Designing a helical minibinder against corrinoid protein DSY3155

A protein surface that mixes hydrophobic and charged side chains poses a double problem: a binder must cover the nonpolar groups while leaving each charge either a partner or access to water. The B12-binding N-terminal domain of corrinoid protein DSY3155 from Desulfitobacterium hafniense presents such a surface, with valines, leucines and methionines lying among glutamates and lysines. All structures and binding outcomes described here come from computation, and none has been measured.

Target sequence: MIMSLLDELKQAIIDGDEDIVAELSQKAVDEDLDLVDTVQSGLVKGIEVVGTAWKEGEMFLPDVMMSAEAMKVGLAILEPEIAKKGMSEG

Starting binder, 87 residues: SVKIKVILIIIRAFTRMMNAADDVLEGKDAEEALEKIEDVAEDAKEDIAEVYEEAGEELDLEKVKTIETLAHIALGYVEYVDEQNNQ

Predicted structure:
């Protein structure tokens, strides 16, 4: 059926697609999703798949590096928004 | 909240690890970058544990594993770039 935004974000990390990661990260902000969950269930889960695939010889370092750079892009969008929510949770 | 504090530690640690790795592309010493990444990873794990302890919550070892996965990737990145530079 329809993949969730977080499933799409996870897949974009695995694919190393910086443009899609940026688009979906901003969409999570715009839709006021749980951004901690967005990082954990999207980006972190994606990079964990990448790390396992690398360890098992299923991915090679050039592709792993693309995934890591894509994650860096997504985190640059999400981190300031998460920090704002941390200031307002009181 | 614990969730926000922990996720921010993870985010900032990864950014610092990747910045150290990227510096090697710009000519910085690879061994220095490897040491920096290991230091960042150890500090982040300690900071995470402290957040849980101060909150009176059980340490979520998955968060520690996340730091270790990120560090492993960053270290591999440095080693790959260093090898391409033909040292």

The binder meets the target with its first and third helices. Each variant is built on and compared with the best design so far, called the template. Substitutions always refer to the binder.

T66Y alters a helix 3 threonine that rests against target Val44 and hydrogen-bonds to Glu48. Predicted binding is about the same, and the template stays. The tyrosine lies on target Gln40 and Val44 without the hydrogen bond, so added packing may simply offset a lost polar contact.

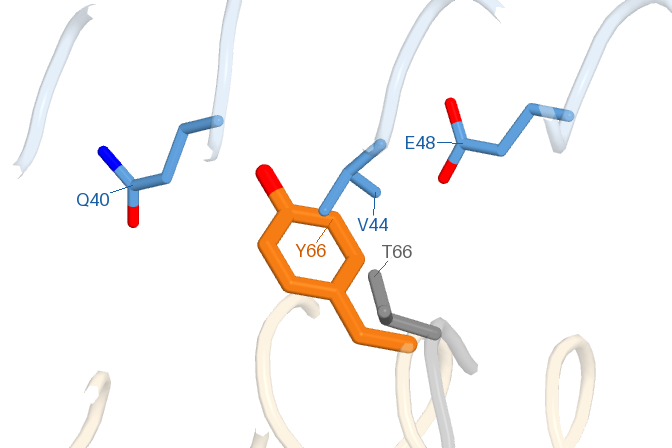
T66Y, with the old side chain in gray, the new one in orange, and target Gln40, Val44 and Glu48 in blue. Each close-up shows one of several predicted models, with close polar atoms joined by dashes; the description keeps to bonds found in a majority of the models.

Further along helix 3, H72V replaces a histidine lying against target Trp54. The calculation has no clear preference, so histidine remains. Valine also reaches the tryptophan, suggesting that this contact does not require a ring.

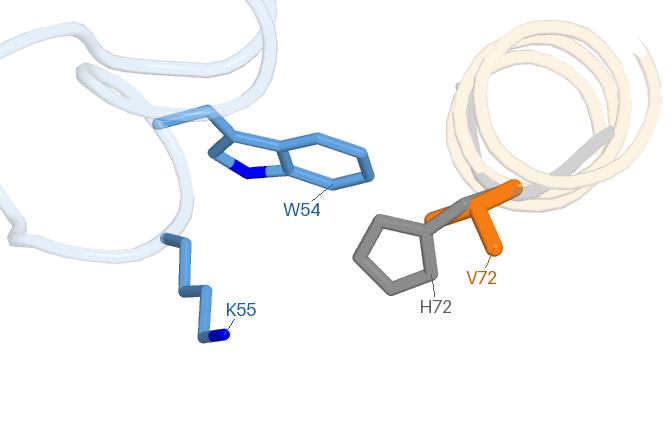
H72V beside target Trp54 and Lys55.

K3E reverses a charge at the start of helix 1, where the lysine only grazes target Val36. The modelled interface is neither better nor worse, and lysine stays. Glutamate makes the same glancing contact, as might be expected of a peripheral position.

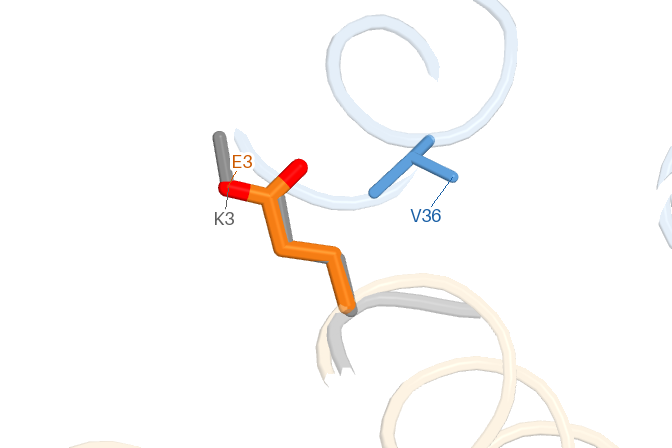
K3E near target Val36.

L25K puts a charge on helix 1 in place of a leucine with no consistent target contact. This variant is predicted to bind more tightly and becomes the template. Lys25 forms a salt bridge with target Glu69, although binder Asn19 loses its hydrogen bond to target Lys72. Binder Asp22 also lies close to that glutamate, so the lysine may both supply an ion pair and ease the repulsion between two acids.

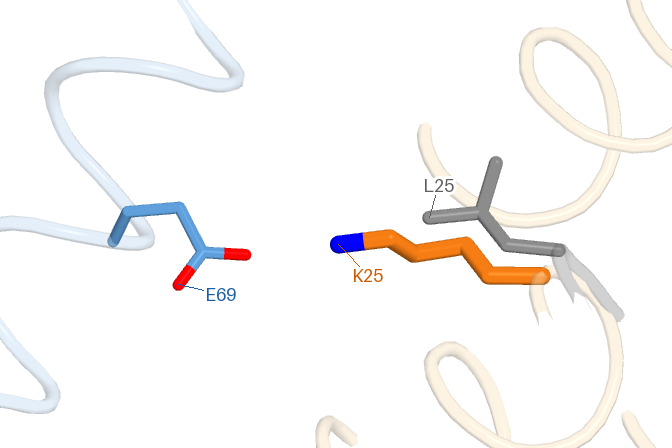
L25K and target Glu69.

T66Y is now made on the Lys25 template, where the threonine still touches target Val44 and hydrogen-bonds to Glu48. Computed binding again holds level, and the substitution is left behind. The ring covers target Gln40 and Val44, while binder Leu70 leaves target Ile47 as it did with the earlier tyrosine. Gains and losses appear to balance in both backgrounds.

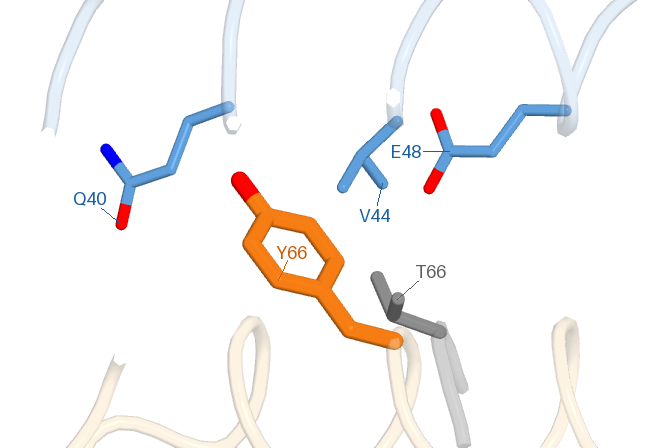
T66Y among target Gln40, Val44 and Glu48.

Y77L exchanges a helix 3 tyrosine that lies against target Met65 and Glu69 and hydrogen-bonds to the latter. The modelled interface improves, and Leu77 is carried forward. Leucine settles on target Val64 and Met65, while binder Ile73 trades its contact with target Val64 for one with Gly51. A compact aliphatic side chain probably fits this nonpolar patch well enough to outweigh the hydrogen bond, which water can replace at a protein surface.

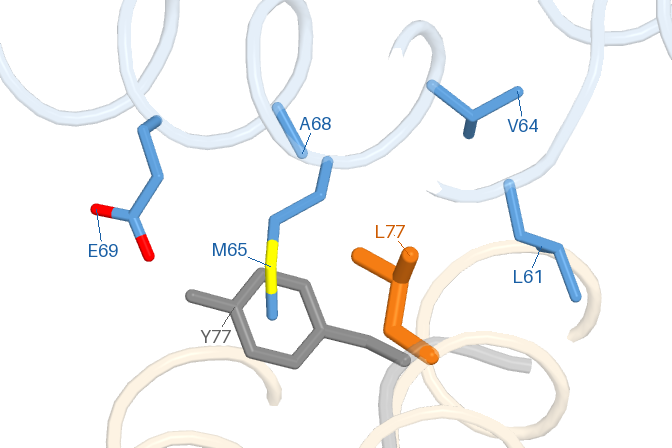
Y77L with target Val64, Met65 and Glu69.

F14Y adds a hydroxyl to the helix 1 ring that sits on target Ala68, Met71 and Leu75. Predicted affinity is essentially unchanged, so phenylalanine stays. The tyrosine hydrogen-bonds to the backbone of target Ala68 and contacts Met71, Lys72 and Leu75. Elsewhere, binder Thr66 loses its hydrogen bond to target Glu48, which may cancel any gain.

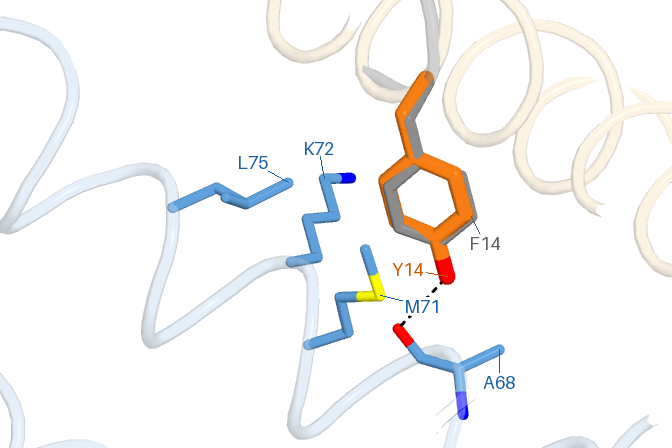
F14Y among target Ala68, Met71, Lys72 and Leu75.

One helical turn away, M18Y replaces a methionine that contacts target Ala68. The substitution is disfavored by the calculation and is dropped. Tyrosine spreads over target Ala68, Glu69 and Lys72, but the salt bridge between binder Asp22 and target Lys72 disappears, as does the contact of binder Leu77 with target Val64. The rigid ring may disturb the neighboring charges, so touching more residues need not help.

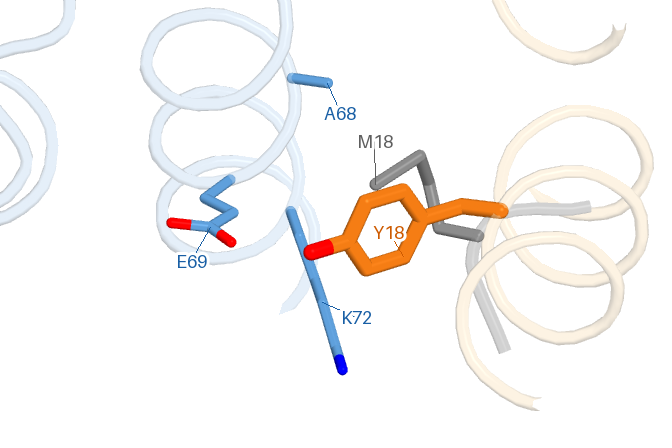
M18Y with target Ala68, Glu69 and Lys72.

I7V+A21V+L70M+H72D changes both binding helices. In helix 1, Ile7 contacts target Val36, Val39 and Ile82, and Ala21 has no regular partner. In helix 3, Leu70 lies on target Ile47 and His72 on target Trp54. The combination is favored by the calculation, and all four substitutions enter the template.

Val7 keeps the isoleucine's partners and adds target Gln40. Val21 brushes target Met65, and Met70 only skims target Val44 and Met71. Asp72 rests against target Lys55, where its negative charge may be welcome, although no salt bridge is modelled. Because the substitutions arrive together, none can be credited individually.

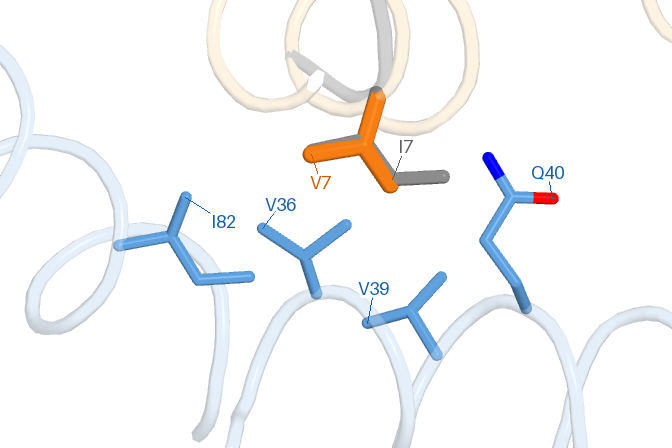
I7V among target Val36, Val39, Gln40 and Ile82.

V7T gives a polar group to the valine that now contacts target Val36, Val39, Gln40 and Ile82. The calculation rates the two alike, and valine is kept. Threonine holds on to target Val39 and hydrogen-bonds to Gln40, perhaps compensating for the nonpolar contacts it gives up.

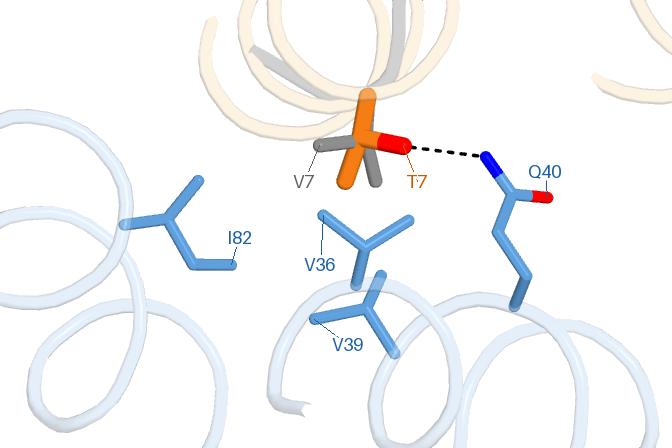
V7T with target Val36, Val39, Gln40 and Ile82.

T66R returns to the threonine that touches target Val44 and hydrogen-bonds to Glu48. No clear change in binding is predicted, and the template stands. Arginine keeps the Val44 contact, hydrogen-bonds to target Gln40 and forms a salt bridge with Glu48. It also approaches target Lys45, whose like charge may erode the benefit.

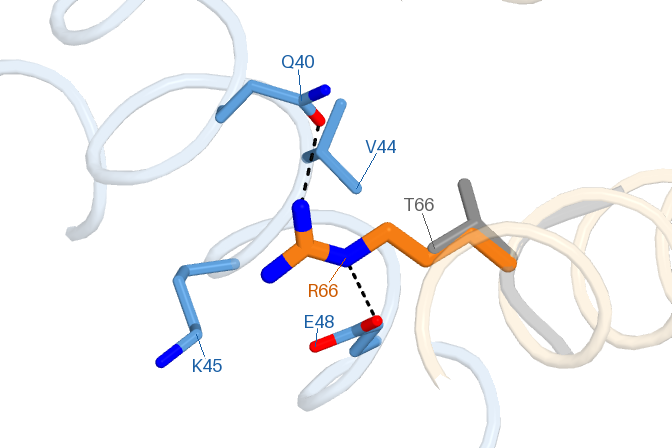
T66R near target Gln40, Val44, Lys45 and Glu48.

K63L removes the charge from a helix 3 lysine that leans on target Gln40. The modelled interface is about as good as before, and lysine is retained. Leucine scarcely reaches the glutamine, which suggests that the original contact contributes little.

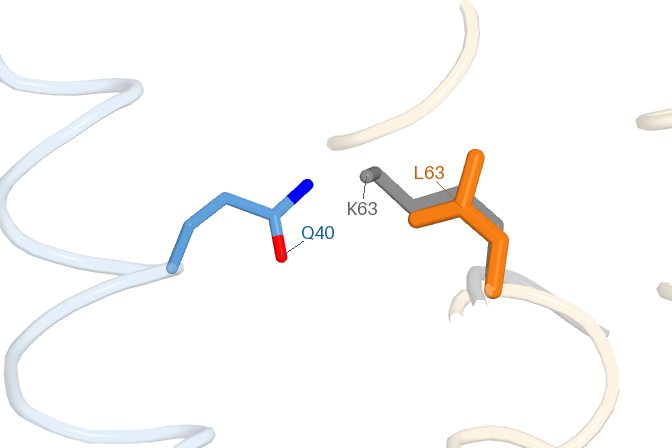
K63L beside target Gln40.

I11N puts an amide in helix 1 where isoleucine contacts target Val39, Leu75 and Glu79. Predicted binding stays comparable, and the template keeps isoleucine. Asparagine retains only target Leu75, while binder Met18 picks up target Met65 and Lys72. The contacts do not clearly explain why this loss of hydrophobic packing is tolerated.

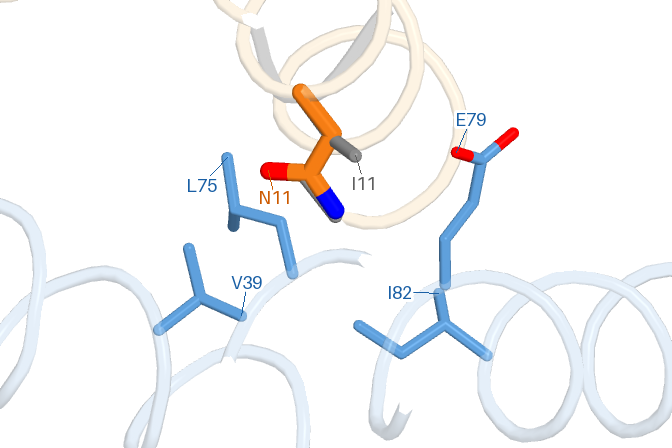
I11N with target Val39, Leu75, Glu79 and Ile82.

In V2T+F14Y+A20L+K63P, binder Val2 and Ala20 start without lasting target contacts, Phe14 sits on target Ala68, Met71 and Leu75, and Lys63 touches target Gln40. The calculation is indifferent to the set, and none of it is adopted. Tyr14 again hydrogen-bonds to the backbone of target Ala68 and adds Lys72, while Thr2, Leu20 and Pro63 find no regular partner. Alone or in company, the hydroxyl brings no evident gain, possibly because it must give up water to form its bond.

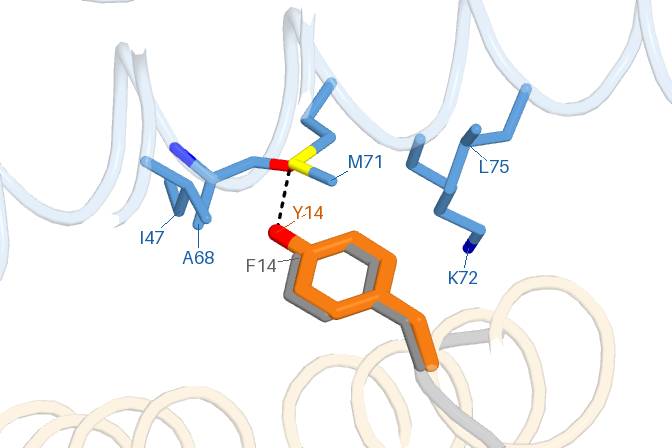
F14Y with target Ile47, Ala68, Met71, Lys72 and Leu75.

I4T+A20L+E58P+Q84L alters one contacting residue, Ile4 of helix 1, which lies against target Lys85 and Gly86. Binder Ala20, Glu58 in a loop and Gln84 in helix 3 have no consistent target partners. Expected affinity is much the same, leaving the template as it is. Thr4 hydrogen-bonds to target Glu89, plausibly an even trade for the lost packing, and the other three remain unengaged.

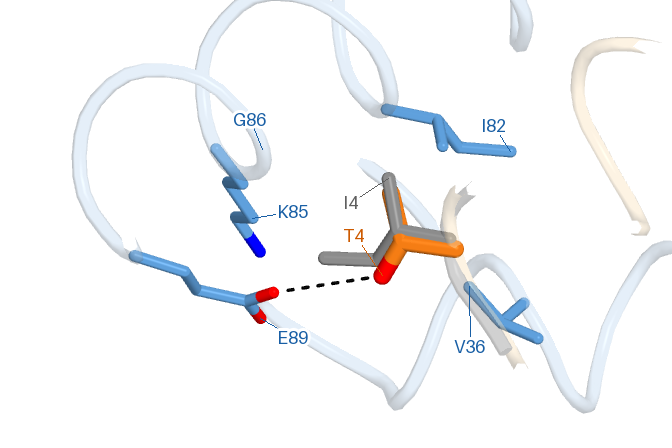
I4T near target Lys85, Gly86 and Glu89.

Y80I replaces a tyrosine late in helix 3 that covers target Leu61 and Pro62. The variant is predicted to bind more weakly, so tyrosine stays. Isoleucine touches the same residues, and the local contacts therefore do not explain the result. A broad ring may cover them more fully, though binder Ile4 and Leu8 also lose their respective contacts with target Lys85 and Ala83.

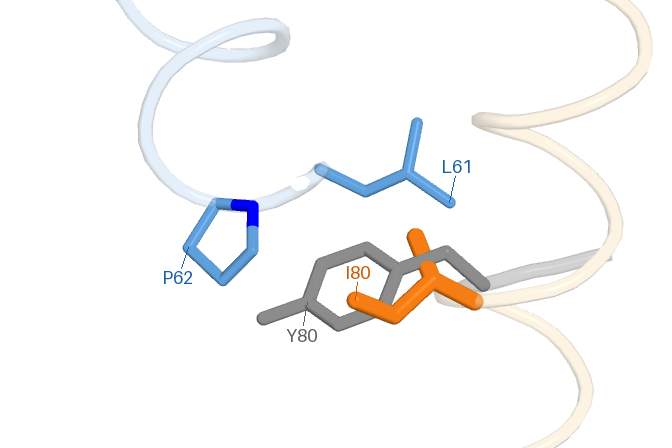
Y80I against target Leu61 and Pro62.

G76A adds a methyl group to helix 3, where glycine makes only faint contact with target Trp54 and Leu61. The modelled interface neither improves nor deteriorates, and glycine remains. Alanine rests on the tryptophan, but neighboring binder Leu77 loses target Val64, so one contact may come at the expense of another.

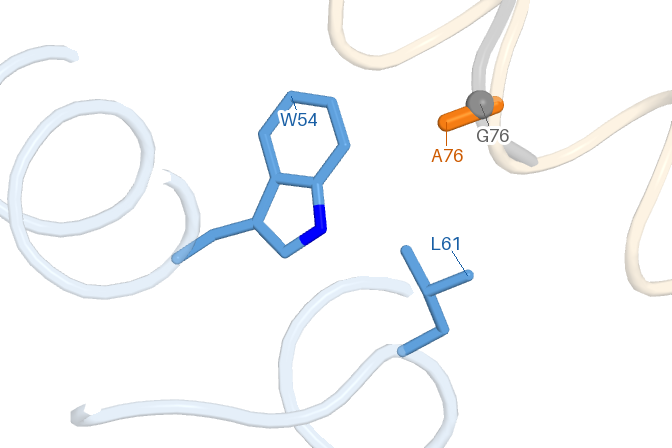
G76A beside target Trp54 and Leu61.

The best design overall carries I7V+A21V+L25K+L70M+H72D+Y77L, and the calculation favors it over the start by a large margin, with a confidently predicted interface.

Final sequence: SVKIKVVLIIIRAFTRMMNAVDDVKEGKDAEEALEKIEDVAEDAKEDIAEVYEEAGEELDLEKVKTIETMADIALGLVEYVDEQNNQ

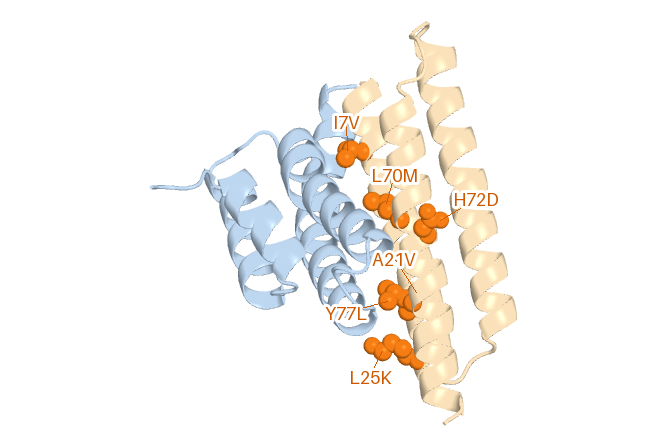
The final complex, with the target in pale blue, the binder in pale orange and the side chains that differ from the start as orange spheres.

Against this target, the predictions favor two helices with largely nonpolar faces, bordered by complementary charges. On helix 1, binder Val7, Leu8 and Ile11 cover the region around target Val39, Leu75 and Ile82, although position 7 or 11 tolerates a small polar residue. Either phenylalanine or tyrosine serves at binder position 14, while flexible methionine is preferred to tyrosine at 18. Beyond these, binder Asp22 pairs with target Lys72, and a lysine at 25 is favored opposite target Glu69.

On helix 3, binder Ile73 covers target Ile47 and Trp54. The predictions prefer leucine at binder position 77, against target Val64 and Met65, and tyrosine at 80, over target Leu61 and Pro62. Binder Val7, Val21, Met70 and Asp72 are supported as an improvement only as a group, and extra contacts at positions 14, 66 and 76 bring no predicted advantage. The changes to avoid are a bulky ring at 18, beside the charge pairs, and a smaller branched side chain in place of the ring at 80.